Substitutions at the interface between a nanobody and a cupin domain

The surface that the nanobody covers on its target, a cupin domain-containing protein from an Armatimonadota bacterium, is made of several strands and their neighbouring loops. It combines hydrophobic side chains with serines, threonines and charged groups of both signs. All structures and effects on binding described here are inferred by computation, and none has been observed experimentally.

The target sequence is: MTKEYFMSEIHNLYEQIEFPKQGILSKTIHESPSGEVNLFMLPKGEKISGHTSSRDAAVFILRGEADFMLGENWHRVKPGDWFFMEAGLVHALNAVDDLVFMLTLFGS

The starting nanobody sequence is: QVQLQESGGGLVQAGGSLRLSCAASGNIRSTDSMGWYRQAPGKEREFVAAILGSDFIVYADSVKGRFTISRDNAKNTVYLQMNSLKPEDTAVYYCASLSYNYWGQGTQVTVSS

Predicted complex (target, then binder):
């Protein structure tokens, strides 16, 4: 059985930023058996209510500030912040200003 | 280009159920974010439910436990099962592709008391 490799692509995530007039915009950056990467754009005041994932995830904040709920605790996050969320951790967020973050889901 | 067509709206008594469908034409991926928003007369459009990427299902607090969003990738269709409907759920419901910022034309849901 021959292993096939994905072609490498370079993505400049800052060049992909755009904001919807309302709601949330997401862009798939990478998808493979090892995981997926999505870029999310939320205008100021948008929120994502509490939920869980069946997979481990990581978030990197590219632009803007937000309040992120991780489990039972709220944290103010800013550009450059990175954090990990184990599968099953309840999380939510409120965009304090126009927010851009990269979400990596590990595994399939 | 993706086009979205909602269906399944109508008039229902409080406590009843409806299932909305959103058929997508064109190429959408199983990782594309899809969602439902609604707008009542004289109010701003508000979030109802979404599948973000392939794995995150999120609901507005006002519908959590009553509405269920799901996706059938083989049919390019997203569903919103609405149970225990209340008059406050009366609105035009819009399907949206959050990956491409495309919106359907909406389907009317009217819940009578």
């Amino acid at each position: 059985m021959t292993k096939e490799y994905f072609m490498s692509e370079i993505h400049n995530l800052y060049e992909q930023i755009e904001f919807p007039k309302q709601g949330i915009l997401s862009k798939t950056i990478h998808e493979s058996p090892s995981g997926e990467v999505n870029l999310f754009m939320l205008p100021k005041g948008e929120k994502i209510s509490g939920h869980t994932s069946s997979r481990d995830a990581a978030v990197f904040i590219l632009r803007g500030e937000a309040d992120f709920m991780l489990g039972e605790n709220w944290h103010r996050v800013k550009p450059g912040d990175w954090f990990f969320m184990e599968a099953g951790l309840v999380h939510a967020l409120n965009a304090v200003d126009d927010l851009v973050f990269m979400l990596t889901l590990f595994g399939s | 280009q993706v086009q979205l067509q909602e269906s399944g709206g109508g008039l229902v008594q409080a406590g009843g159920s409806l299932r909305l469908s959103c058929a997508a034409s064109g190429n959408i991926r199983s990782t594309d974010s899809m969602g439902w928003y609604r707008q009542a007369p004289g109010k701003e459009r508000e979030f109802v439910a979404a599948i973000l990427g392939s794995d995150f299902i999120v609901y507005a607090d006002s519908v959590k436990g009553r509405f269920t969003i799901s996706r059938d990738n083989a049919k390019n269709t997203v569903y919103l099962q609405m149970n225990s409907l209340k008059p406050e759920d009366t609105a035009v419901y819009y399907c949206a592709s959050l990956s491409y910022n495309y919106w359907g034309q909406g389907t009317q849901v009217t819940v009578s008391s």

Residues are numbered sequentially along each chain, without an antibody numbering scheme. At the start, the binder's CDR1 lies against target S26, T28, E31 and E36, and its CDR3 also hydrogen bonds to target S26. CDR2 covers target F40, I48, L103 and L105, reaches E36 and follows the target loop from S49 to R55. Each design is made from, and compared with, the best design so far, called the template.

The first design changes S to T at position 30, a CDR1 serine that only grazes target E31. Predicted affinity falls, and the starting sequence remains the template. The variant cannot be placed reliably on the target, so its contacts offer no explanation, although a branched side chain may fit this loop poorly.

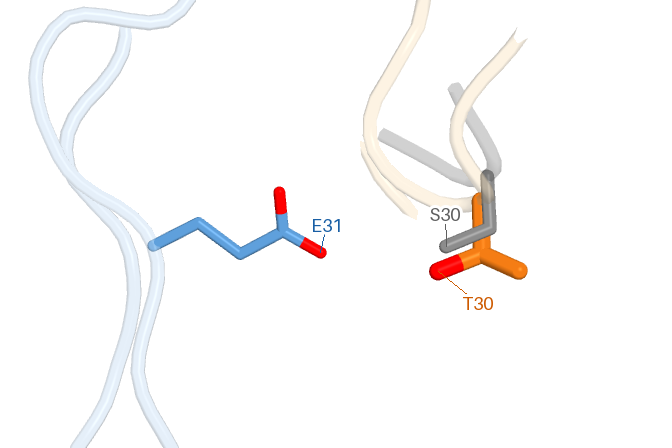
S to T at position 30, with the old side chain in gray, the new one in orange and target E31 in blue. Throughout, dashed lines are the polar contacts of just the one model drawn; the discussion ignores those that don't recur across predictions.

In CDR2, D to E at position 55 lengthens an acidic residue that hydrogen bonds to target S53 and S54 and forms a salt bridge with target R55. The modelled interface improves, and E55 enters the template. Glutamate makes the same interactions, so the contacts alone do not explain the gain. Its extra methylene may let the carboxylate reach these partners with less strain.

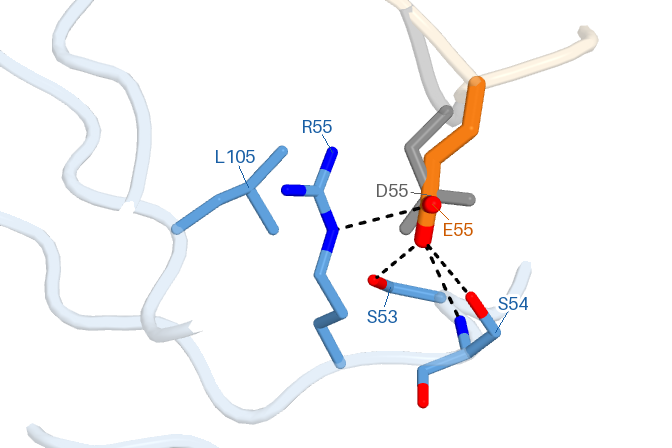
D to E at position 55, with target S53, S54, R55 and L105.

The substitution L to V at position 52 shortens a CDR2 side chain that rests against target F40 and I48. This design is expected to be a weaker binder and is set aside. Valine keeps F40 but loses I48, probably for lack of reach. Binder D61 gains a hydrogen bond to target S49, but binder T31 loses its packing against target T28 and E36, and binder S54 its backbone hydrogen bond to E36.

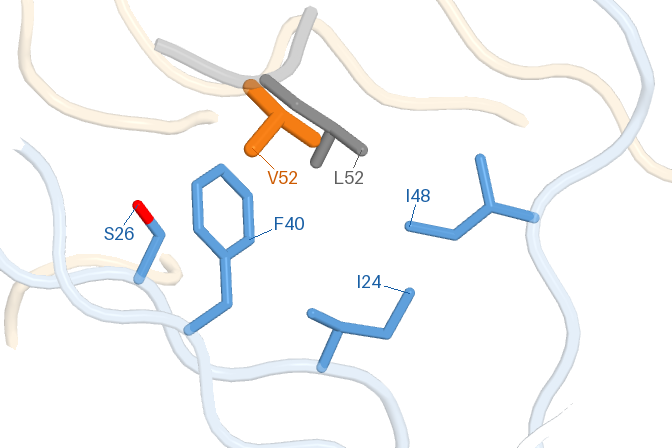
L to V at position 52, with target I24, S26, F40 and I48.

With L to G at position 52, the side chain touching target F40 and I48 is removed altogether. Predicted affinity falls sharply, and leucine stays. No dependable binding arrangement emerges, plausibly because glycine leaves the hydrophobic patch uncovered and makes CDR2 more flexible.

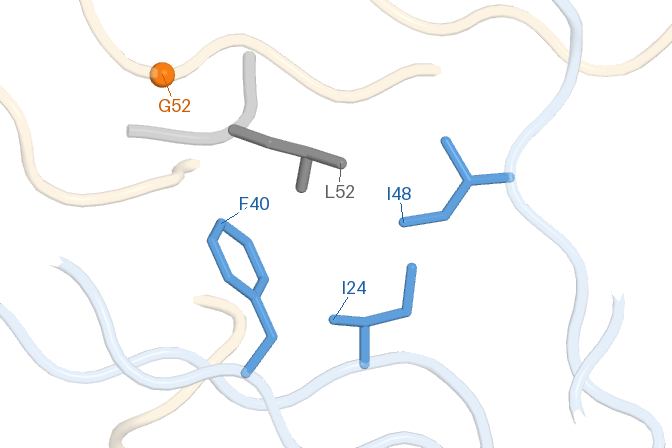
L to G at position 52, laid onto the template's pose, with target I24, F40 and I48.

Another design changes F to L at position 56, where the CDR2 ring lies against target H51, S53, L103 and L105. Predicted affinity is essentially unchanged, and the template is kept. Leucine retains only S53 of these partners, while binder V58 gains contact with target S49. The aromatic ring thus appears less important than its broad contact suggests.

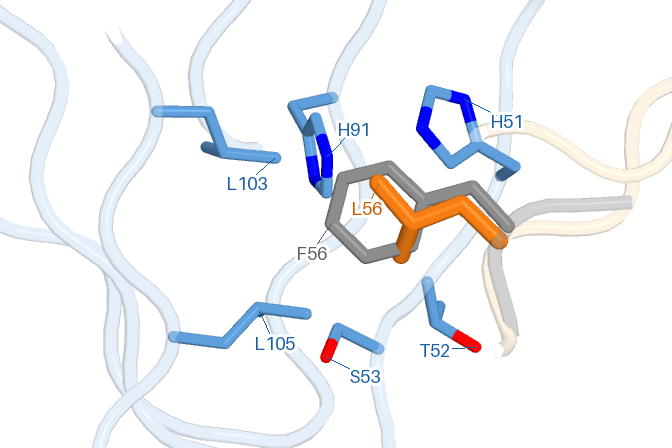
F to L at position 56, with target H51, S53, H91, L103 and L105.

The change of Y to H at position 59 concerns a CDR2 residue whose backbone hydrogen bonds to target S49. The modelled interface is about as good as before, and tyrosine stays. Histidine preserves the bond, as is reasonable for a main-chain interaction. Elsewhere, binder V58 gains packing against target S49 and binder Y37 loses it against target G23.

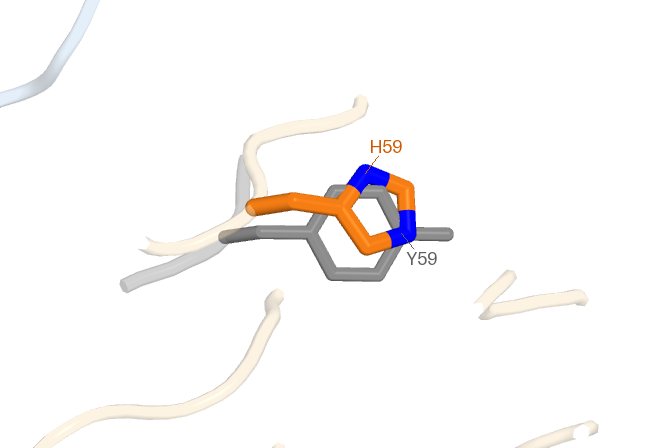
Y to H at position 59, with no target residue near enough to be drawn.

In CDR3, Y to I at position 100 replaces a residue in marginal contact with target L25. The substitution is expected neither to help nor to hurt, and is not adopted. Isoleucine touches L25 just as lightly, and binder S99 loses a hydrogen bond to target S26 at no evident net cost.

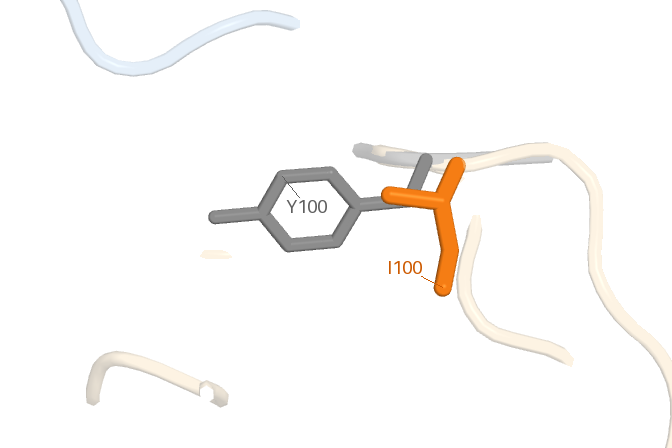
Y to I at position 100, with no target residue close enough to show.

The substitution S to R at position 54 alters a CDR2 serine that hydrogen bonds to target E36 and R55, and also to E36 through its backbone. The modelled interface deteriorates severely, so serine is retained. The variant has no trustworthy placement on the target. A long cationic side chain probably fits badly in a small site beside target R55.

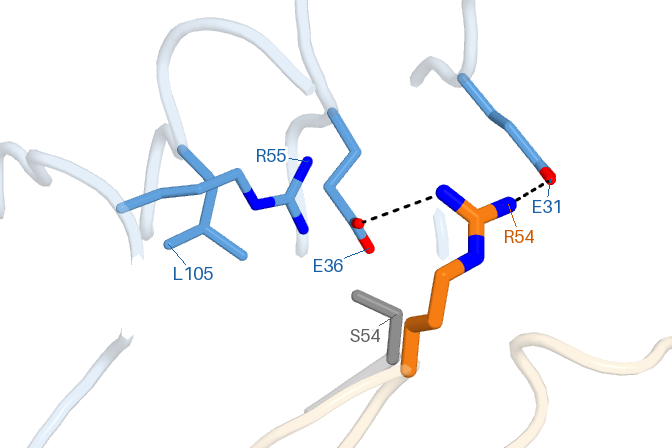
S to R at position 54, with target E31, E36, R55 and L105.

Changing S to A at position 30 removes a hydroxyl that, in the current template, hydrogen bonds to target E31. Predicted affinity holds roughly level, and the template stands. Alanine merely brushes E31, so the bond seems dispensable. The earlier threonine result may therefore reflect added bulk or branching, though it arose on a different template.

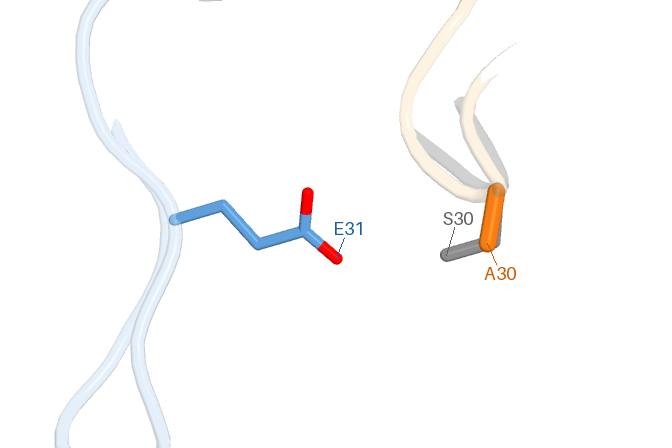
S to A at position 30, with target E31.

The next design carries S to R at position 99, where the CDR3 serine hydrogen bonds to target S26. It is expected to be a much weaker binder and is discarded. Its position on the target is too uncertain for contacts to be assigned. Arginine may crowd the place where neighbouring binder L98 pairs its backbone with that of target S26.

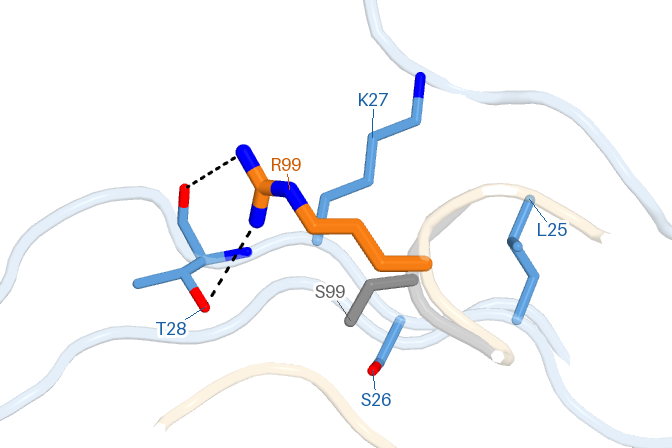
S to R at position 99, with target L25, S26, K27 and T28.

With L to D at position 52, a carboxylate replaces the hydrocarbon lying against target F40 and I48. Predicted affinity falls steeply, and leucine is kept. No convincing complex is obtained, and burying a charge against nonpolar residues is the likely penalty. Together with valine and glycine, this suggests that the site needs both hydrophobicity and reach.

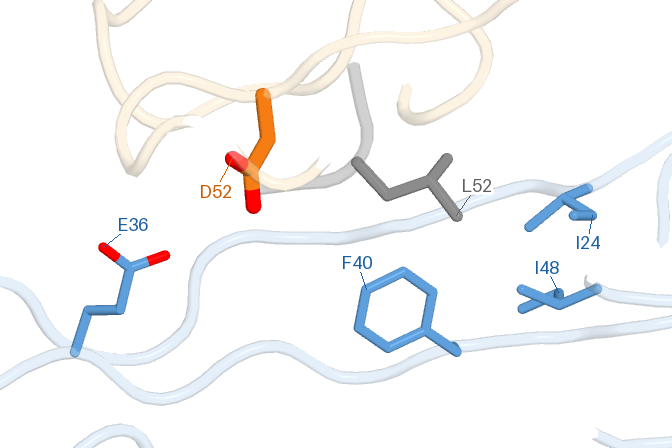
L to D at position 52, laid onto the template's pose, with target I24, E36, F40 and I48.

The substitution E to Y at position 55 exchanges the acid that engages target S53, S54 and R55 for a neutral aromatic residue. This is expected to hurt greatly, so glutamate remains. The variant finds no reliable orientation. Tyrosine cannot form the salt bridge, and its ring is probably too bulky for this polar loop.

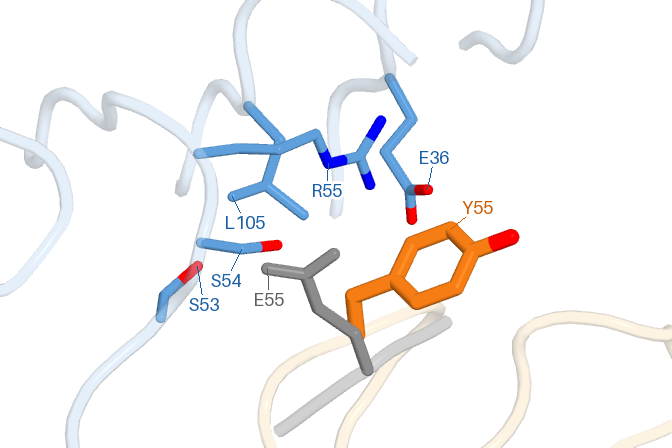
E to Y at position 55, with target E36, S53, S54, R55 and L105.

A further design changes S to K at position 54, replacing the hydroxyl that links target E36 and R55. A large fall in predicted affinity leaves the template as it is. The binding geometry is unresolved, as with arginine, and length combined with positive charge near target R55 is again a plausible cause.

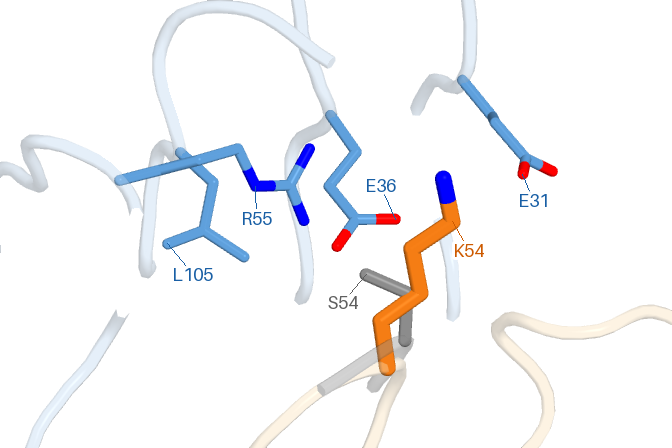
S to K at position 54, with target E31, E36, R55 and L105.

The change of S to G at position 54 takes away the same side chain bonded to target E36 and R55, without adding bulk or charge. The modelled interface deteriorates greatly, and the design is dropped. No well-defined complex results. Crowding and repulsion cannot explain this case, which suggests that the hydroxyl itself matters, or that glycine loosens the loop too much.

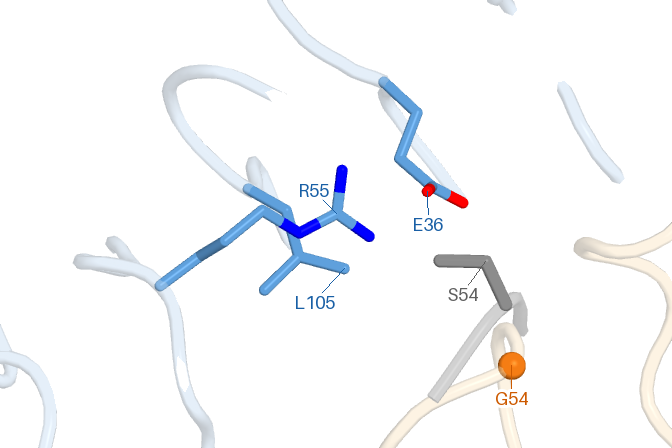
S to G at position 54, with target E36, R55 and L105.

In CDR1, D to S at position 32 replaces a residue that only skims target T28. Predicted affinity falls, and aspartate is retained. Serine makes no persistent target contact. Binder R29 and T31 lose packing against target T28 and E36 respectively, and binder L98 loses its backbone bond to target S26. These scattered losses suggest that D32 helps position the binding loops.

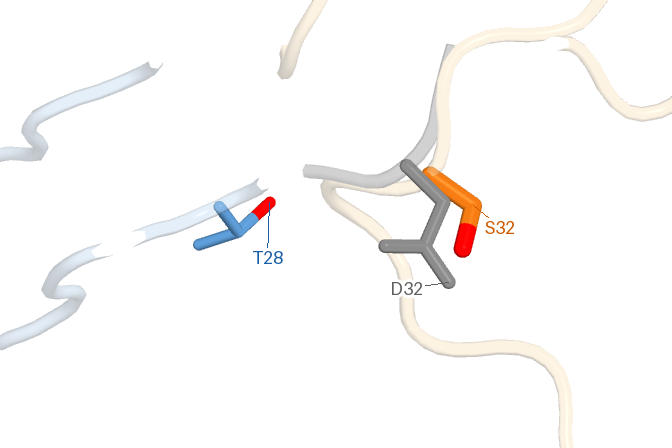
D to S at position 32, with target T28.

With D to N at position 32, the same aspartate at the edge of target T28 becomes an amide. The design is expected to bind about as well as the template and is not carried forward. Asparagine keeps the faint contact, and binder T31 gains a backbone hydrogen bond to T28. Set beside the serine variant, this implies that shape matters more here than charge.

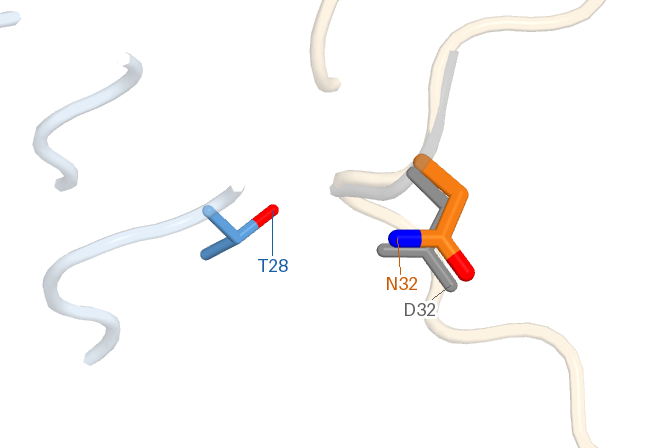
D to N at position 32, with target T28.

The substitution F to M at position 56 puts a flexible chain in place of the ring that meets target H51, S53, L103 and L105. Predicted affinity rises, and M56 joins E55 in the template. Methionine lies against H51 and L103, and binder V58 gains contact with target S49. The leucine variant also gains that contact without benefit, so a likelier explanation is that methionine adapts to H51 and L103 more comfortably than a rigid ring or a shorter, branched chain.

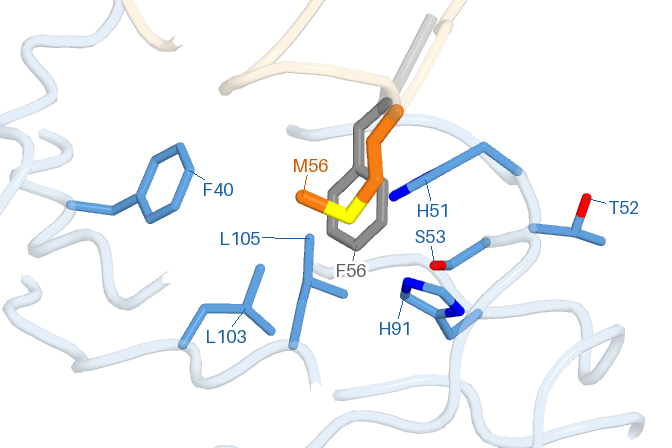
F to M at position 56, with target F40, H51, S53, H91, L103 and L105.

On this template, Y to L at position 100 replaces the CDR3 tyrosine that lightly touches target L25. The design is expected to be a stronger binder and becomes the template. Leucine's contact with L25 is equally slight, so the contacts do not account for the gain. Since isoleucine makes no difference on the earlier template, side-chain shape or loop conformation may matter more than hydrophobicity alone.

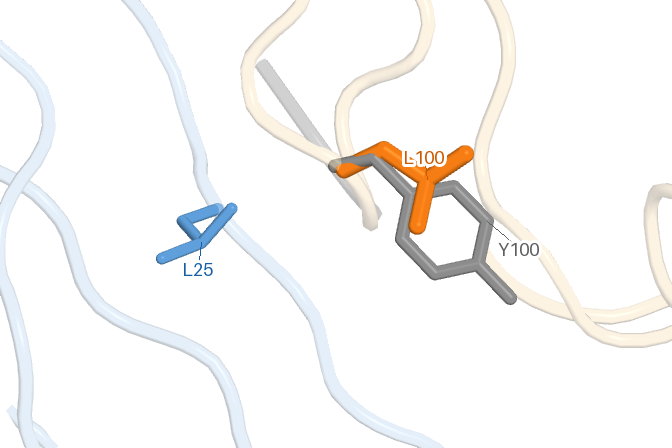
Y to L at position 100, with target L25.

The change of S to R at position 54 is now made alongside E55, M56 and L100, again replacing the serine bonded to target E36 and R55. Predicted affinity falls far below that of the template, which is kept. This time contacts can be assigned: arginine forms salt bridges with target E31 and E36 but lies close to the like charge of target R55. Binder Y37 gains packing against target G23, and binder K64 a hydrogen bond to the backbone of target G50. Hydrogen bonds are lost from binder S30 to target E31, from the backbone of binder R45 to target Q22, and from binder E55 to the backbone of target S54. The new salt bridges apparently cannot offset the repulsion and the disturbed polar network.

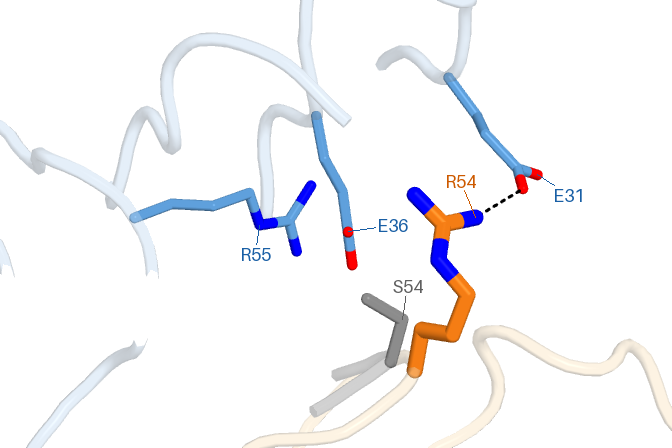
S to R at position 54, with target E31, E36 and R55.

The best design overall combines D to E at position 55, F to M at position 56 and Y to L at position 100. It is expected to be a much stronger binder than the starting nanobody, although confidence in its modelled interface is only moderate.

Its sequence is: QVQLQESGGGLVQAGGSLRLSCAASGNIRSTDSMGWYRQAPGKEREFVAAILGSEMIVYADSVKGRFTISRDNAKNTVYLQMNSLKPEDTAVYYCASLSLNYWGQGTQVTVSS

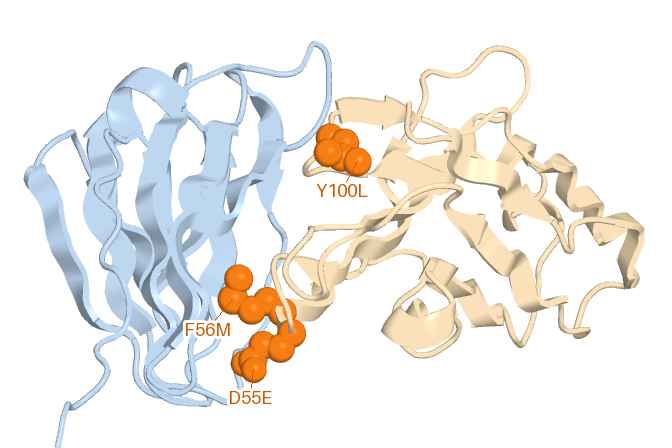
The whole final complex, with the target in pale blue, the binder in pale orange and the side chains that differ from the start as orange spheres.

Against this target, the predictions favor an interface carried chiefly by CDR2. Binder position 52 needs a hydrophobic side chain long enough to span target F40 and I48, as leucine does. Position 54 favors serine, whose small hydroxyl links target E36 and R55. Position 55 favors an acid, glutamate over aspartate, facing target S53, S54 and R55, and position 56 does best with flexible methionine against target H51 and L103. Binder T31, S33, V58 and L98 supply further contacts, but their preferences are untested.

In the other loops, the predictions favor serine or alanine at binder position 30, aspartate or asparagine at 32, serine at 99 beside target S26, and leucine at 100. They weigh against threonine at 30, serine at 32 and valine at 52. They weigh most heavily against glycine at 52 or 54, an acid at 52, tyrosine at 55, and long cationic side chains at 54 or 99, even where a new salt bridge is within reach.